Substitutions in a minibinder against a Calx-beta domain-containing protein

The target is a Calx-beta domain-containing protein from Pedobacter.

Target sequence: MLVAVVMFTSCGKDKDGPDQSSSYPKEVSIEYRVTTTSGLAKINVSYTNETGGHTVLSDSTIPFTKKFKRTVNMGDGANIGVTSYTAGTVKVEILVDDKVVKSEVFSGNEIISGSVTFPFI

Starting binder: MSEEEELLEEMLRNTKDFFDDFYANFKRDFKRKGLSPSLLEKFEKRLQKNYEEFARELKRRRRRRLLQ

The predicted pose of the binder on its target:
């Protein structure tokens, strides 16, 4: 199957975690990555940081990566949003405990914008 | 309200808070750069659509898997 997001939702294993209803609160390692296939040098990034608040970075260099540990409760989320005022294509990923849990590609002809979210449930 | 409904609402609220902050920061930067209001409107509509798709997916998964 070539649609990775669908594979996450349809393969059903998961998970892996199988039963995710136990073990909160728990400490996890969260990593955000932004890469490009269009040669874009900079991008604006917003993400949920290690305190559960939001960090906003203007004109961050691509490739972008940020990794930290956070104690999460059921219902918390990892979030990252990106914008750029030019045409191009970027890939944005969230990793939890060094595994990719969300990955999306965003393209645009006038601006690039998008966000990726992973809920802890 | 059940505990499961409270969890769903909190997850949606946390995600909405992130989207609202993300939009506000973009809008401020957008105005500083003097860009067209039509581009800002496109961005806002895209974010709203993404949030609605996330909310729909989360509600569907809760109904099928997490509640049973």
């Amino acid at each position: 199957m070539l649609v990775a997001v669908v594979m996450f939702t349809s393969c059903g294993k998961d998970k892996d975690g199988p039963d995710q209803s136990s073990s909160y609160p728990k400490e996890v390692s969260i990593e955000y990555r932004v890469t490009t296939t269009s040669g874009l040098a900079k991008i604006n990034v917003s993400y949920t940081n290690e305190t559960g608040g939001h960090t906003v970075l203007s004109d961050s260099t691509i490739p972008f990566t940020k990794k930290f540990k956070r104690t999460v409760n059921m219902g918390d989320g990892a979030n990252i949003g990106v914008t750029s005022y030019t045409a191009g294509t970027v890939k944005v990923e969230i990793l939890v405990d060094d595994k990719v849990v969300k990955s999306e590609v965003f393209s645009g002809n006038e601006i690039i914008s998008g966000s990726v979210t992973f809920p802890f449930i | 309200m059940s505990e499961e409904e409270e969890l769903l609402e909190e997850m949606l609220r946390n995600t909405k808070d992130f989207f609202d902050d993300f939009y506000a920061n973009f809008k401020r930067d957008f105005k500083r750069k003097g860009l067209s209001p039509s581009l800002l409107e496109k961005f806002e509509k895209r974010l709203q659509k993404n949030y609605e798709e996330f909310a729909r997916e989360l509600k569907r998964r809760r109904r099928r898997r997490l509640l049973q």

All structures and changes in binding described here are computed predictions, not measurements.

Q: What does the substitution F18Q do to the starting binder?

A: Predicted affinity falls sharply. Phe18, in the binder's first helix, lies against the target's strand residues Ser46, Tyr47, His54, Asn79, Ile80 and Gly81. With glutamine the binder cannot be placed reliably, suggesting that this patch needs a broad, nonpolar ring. The starting binder remains the template, the best design so far on which each step builds.

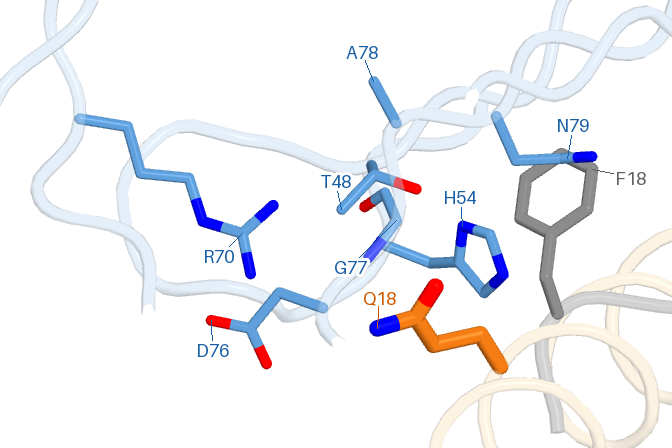
F18Q near target His54 and Asn79, with the old side chain gray, the new one orange and target residues blue. The close-ups each come from a single predicted structure, whose polar contacts are dashed; the text counts only contacts that most of the models share.

Q: How does R46Q, in the second helix, fare?

A: It scores above the template and is kept. Arg46 hydrogen-bonds to the backbone of target Ser113, whereas Gln46 only grazes that residue. These contacts do not explain the gain.

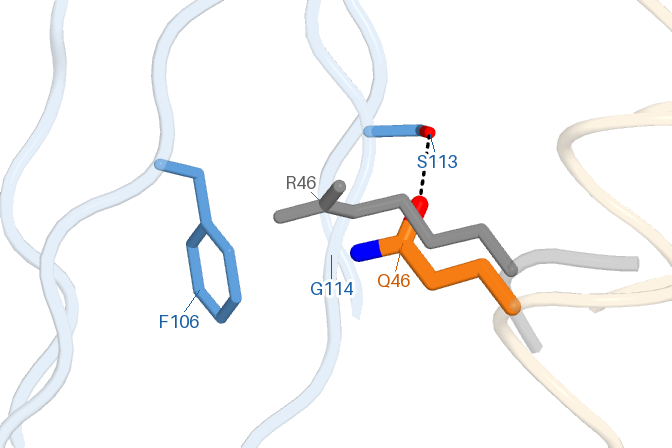
R46Q beside target Phe106, Ser113 and Gly114.

Q: What follows from pairing M11L with N14K in the first helix?

A: Predicted affinity rises greatly, and both are carried forward. Leu11 keeps methionine's contacts with target Gly75 and Pro119 but loses Ile121. Lys14 preserves asparagine's hydrogen bond to the backbone of target Gly75 and adds a salt bridge to Asp76. Binder Thr15 also comes to touch target Thr117. The charge pair is a plausible contributor, though this step does not separate the substitutions.

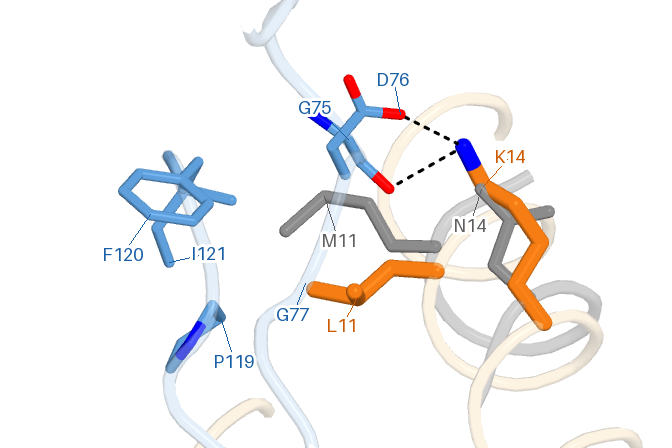
M11L and N14K near target Gly75, Asp76 and Pro119.

Q: What is the joint effect of F18I, F19Y, F26D and F54L?

A: The set is predicted to be very harmful and is dropped. Besides Phe18, it removes the rings that meet target Ser115 (from position 19), Asn44, Val56 and Thr83 (from 26), and Thr117 and Pro119 (from 54). No dependable binding arrangement emerges. Lost aromatic packing is a likely cause, but no single substitution can be blamed.

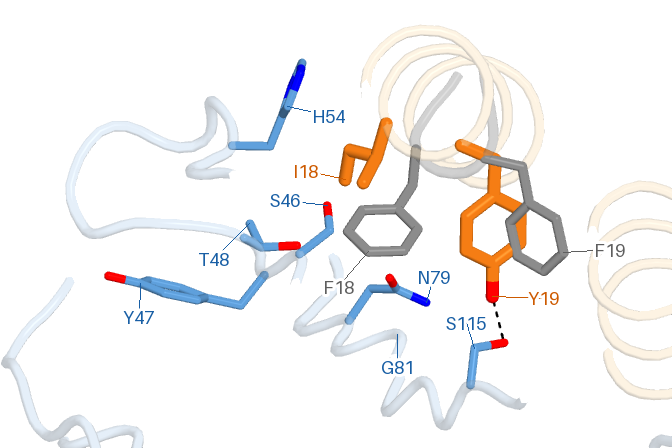
F18I and F19Y near target Tyr47, His54 and Ser115.

Q: What happens with F18L alone?

A: It scores far below the template. Leucine is hydrophobic like phenylalanine, yet without the ring against the target's strands, the binder's placement becomes uncertain. Hydrophobicity alone appears insufficient here.

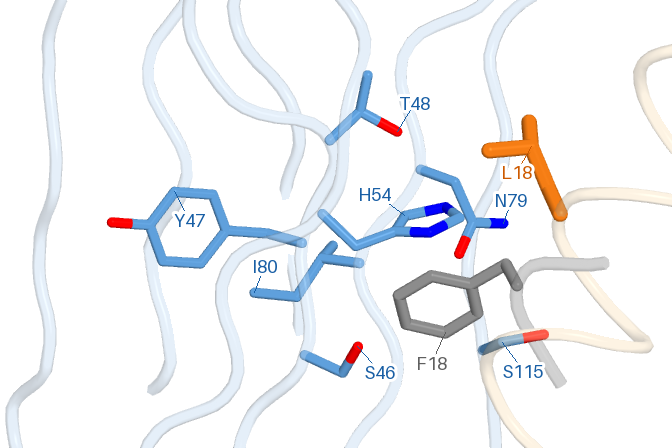
F18L among target Ser46, Tyr47, His54 and Asn79.

Q: How do F18H, L39E, F43Y and N50D compare with the template?

A: Predicted affinity is much lower, and none is kept. In the template, Leu39 touches target Glu110, Phe43 meets target Thr83 and Ser113, and Asn50 bonds to the backbone of target Ser115. The variant has no trustworthy pose to compare. Histidine may be too small or polar to replace Phe18, and Glu39 may repel target Glu110, but the effects are entangled.

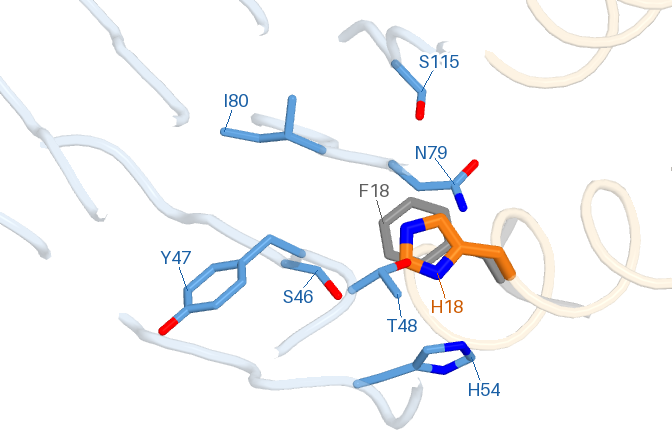
F18H laid onto the earlier design's pose, near target Tyr47, His54 and Asn79.

Q: What results from F19A, L39V, N50D and R61Y?

A: The combination is predicted to be helpful and becomes the template. Ala19 gives up the contact with target Ser115, while Asp50 keeps asparagine's backbone bond there. Val39 reaches target Ile111 as well as Glu110. Arg61 sits near the similarly charged target Lys102; Tyr61 instead rests on target Ile121, and binder Glu57 gains a salt bridge to that lysine. Better charge matching may contribute, though no substitution is isolated.

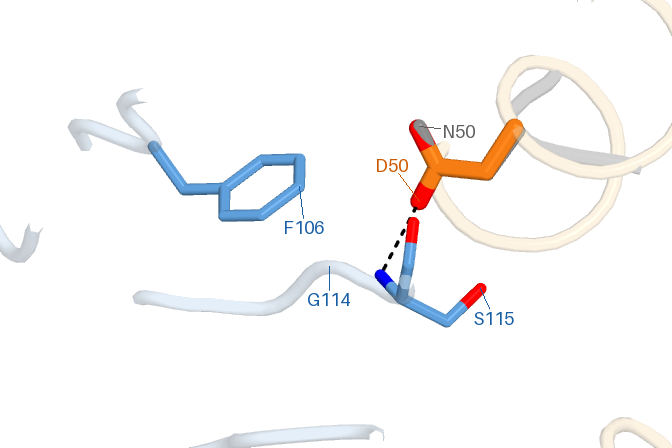
N50D beside target Phe106, Gly114 and Ser115.

Q: How does the design respond to L11F?

A: Predicted affinity falls steeply. Phe11 adds target Asp76, Gly77 and Thr117 to leucine's contacts, but the binder shifts, and its Lys14 loses the bond to target Gly75. The ring is probably too bulky for this spot: touching more of the target need not mean fitting it better.

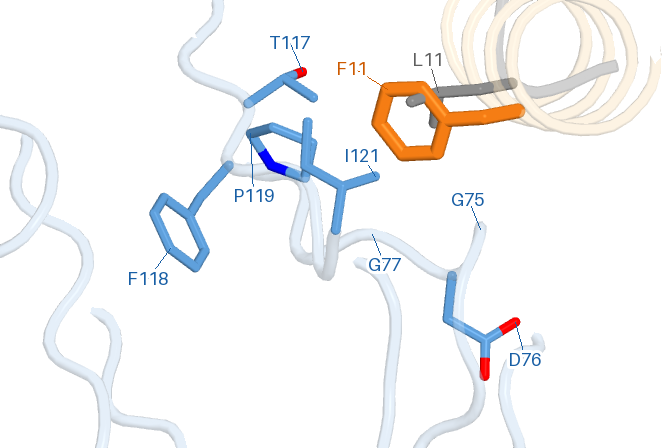
L11F against target Gly75, Asp76, Gly77 and Pro119.

Q: What do F30L and K42E do together?

A: They are predicted to be harmless but bring no gain, so the template stands. Phe30 contacts target Thr83, Tyr85 and Ile111, while Leu30 merely brushes Tyr85. Glu42 trades lysine's salt bridge with target Glu110 for contact with Ile111. The original interactions seem dispensable, or else compensated.

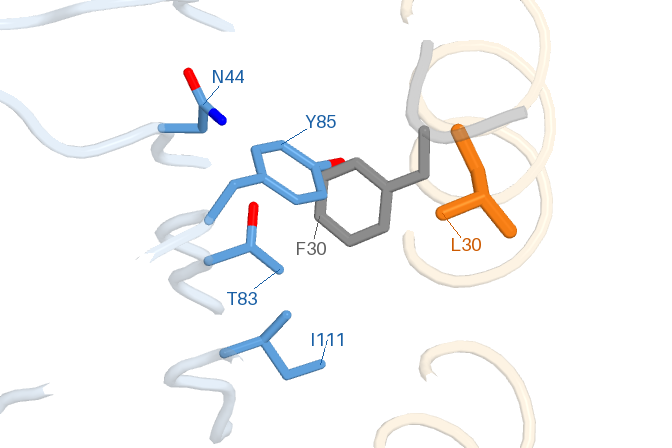
F30L near target Thr83, Tyr85 and Ile111.

Q: Where does E10I, in the first helix, leave the design?

A: Predicted affinity is about unchanged, and the substitution is not adopted. Glu10 has no lasting target contact, and Ile10 only skims target Gly75. Binder Lys14 loses its backbone bond here too, so that loss alone seems to cost little.

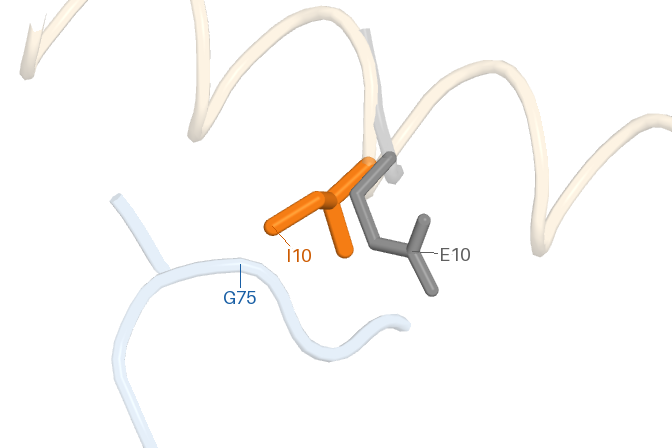
E10I beside target Gly75.

Q: How does a step combining L7V, L11M, F22L and L47F turn out?

A: It scores far below the template. Val7 still touches target Met74, and Met11 regains target Ile121. Phe22 spans target Ser46, Gly81, Val82 and Thr83, of which Leu22 retains only Gly81. Binder position 47 moves from target Gly114 to Val5, and the pose changes. Reduced coverage of the strands is one possible cause.

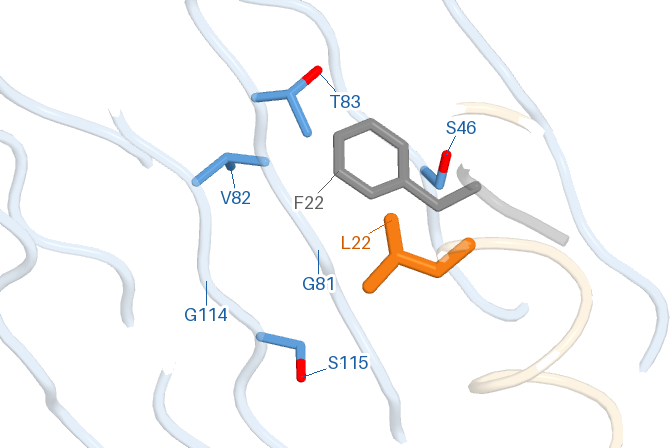
F22L over target Ser46, Gly81, Val82 and Thr83.

Q: What about F22Y with L47Y?

A: The pair scores level with the template, which is retained. Tyr22 loses target Ser46 but keeps the ring's other contacts and hydrogen-bonds to the backbones of target Val82 and Gly114. Tyr47 loses leucine's contact with that glycine. Together with the previous step, this suggests that position 22 suits an aromatic ring.

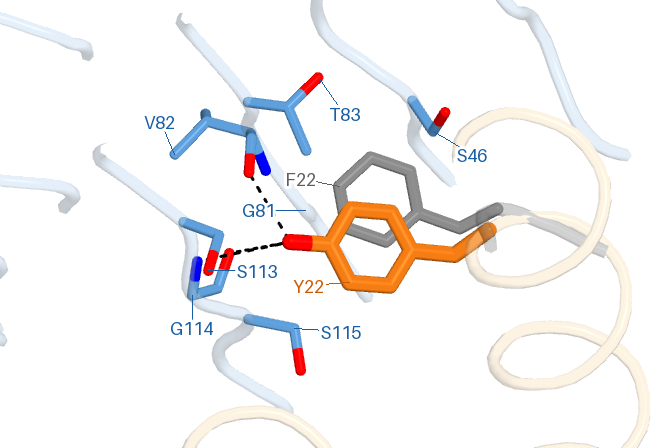
F22Y near target Val82, Thr83 and Gly114.

Q: What does F43Y do on its own?

A: It is predicted to be very harmful. Phe43, in the second helix, nestles against target Thr83, Ile111 and Ser113. Tyr43 keeps only Ser113, and the binder is displaced. Since tyrosine adds just a hydroxyl, this site probably lacks room or a bonding partner for it.

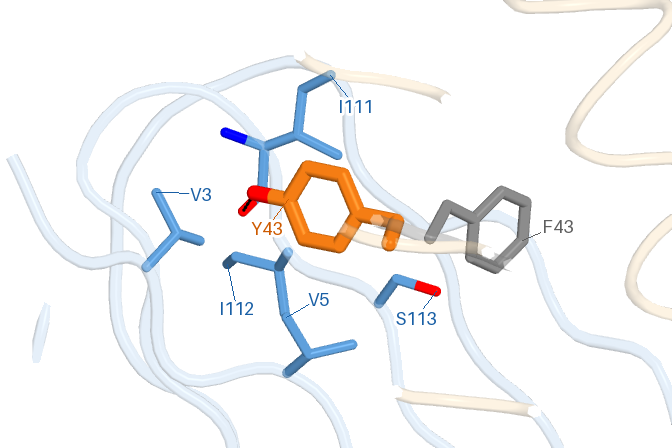
F43Y near target Ile111 and Ser113, with the old binder laid onto the new pose.

Q: What comes of F18T, K42N, F54V and E57M?

A: Predicted affinity is lower, and the set is discarded. Thr18 reaches only His54 and Asn79 of the target patch that Phe18 covers, while Val54 still meets target Thr117 and Pro119. Asn42 and Met57 give up the salt bridges to target Glu110 and Lys102, although the methionine lies against Lys102, Phe118 and Pro119. The binder shifts, and lost packing and charge pairing may both matter.

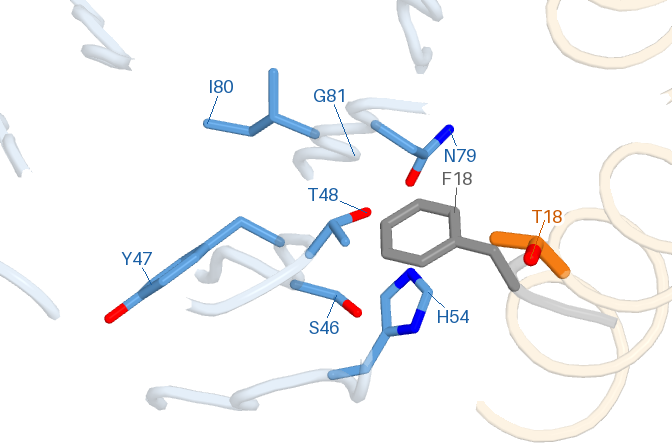
F18T near target Tyr47, His54 and Asn79.

Q: How do L11Y and Y61V fare?

A: Predicted affinity falls a long way. Tyr11 spreads onto target Asp76, Gly77 and Phe118 and hydrogen-bonds to Thr117, but the binder moves. Val61 loses tyrosine's contact with target Ile121. The result echoes L11F and fits crowding at position 11, though Y61V may share responsibility.

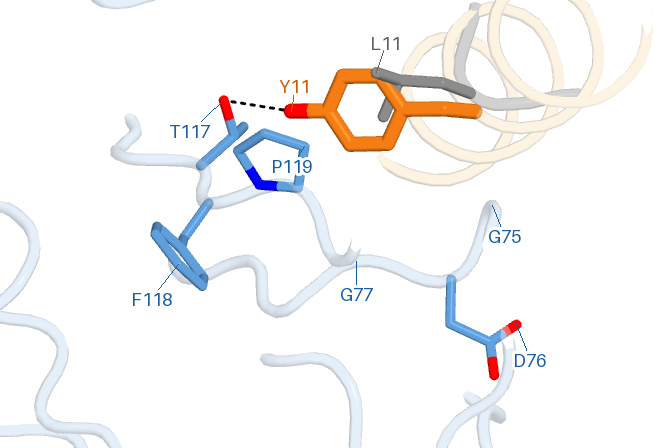
L11Y near target Asp76, Thr117 and Pro119, with the old binder laid onto the new pose.

Q: What is the effect of N25V, L35I, V39I and E57P?

A: Predicted affinity holds roughly steady, so the template stays. Val25 and the loop residue Ile35 preserve contacts with target Val56 and Tyr85, respectively, and Ile39 extends to that tyrosine. Pro57 loses the salt bridge to target Lys102, and binder Leu58 and Tyr61 lose their packing. Proline often disturbs helices, and the contacts leave unclear why there is no net cost.

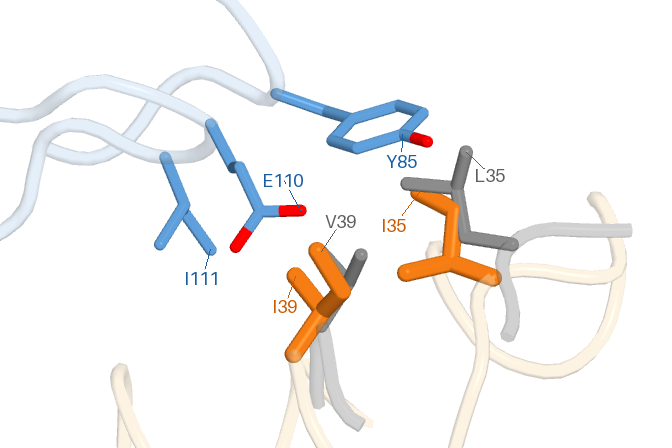
V39I and L35I beside target Tyr85, Glu110 and Ile111.

The best design carries M11L, N14K, F19A, L39V, R46Q, N50D and R61Y. Its predicted affinity is far higher than the starting binder's, and its interface is modelled with confidence.

Final binder: MSEEEELLEELLRKTKDFADDFYANFKRDFKRKGLSPSVLEKFEKQLQKDYEEFARELKRYRRRRLLQ

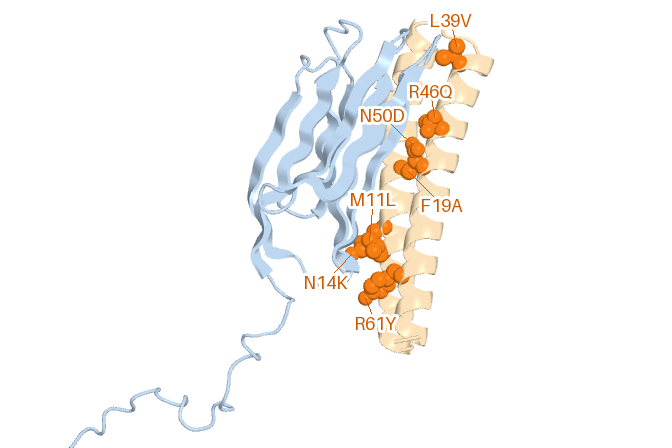
The final complex, with the target pale blue, the binder pale orange and side chains that differ from the start as orange spheres.

The predictions favor a binder that lays aromatic rings across the target's strands: Phe18 on the patch around target Tyr47 and Asn79, Phe43 by target Thr83 and Ile111, and probably phenylalanine or tyrosine at position 22. Binder Phe26 and Phe54 add packing, though neither is tested alone. Leu11 with Lys14 is favored near target Gly75 and Asp76, as is the set of substitutions that removes a positive charge near target Lys102. Binder positions 10, 25, 30, 35, 39, 42 and 57 appear more tolerant. The changes to avoid, by these predictions, are replacing Phe18 with a smaller or more polar residue, adding a hydroxyl to Phe43, and putting a ring at position 11.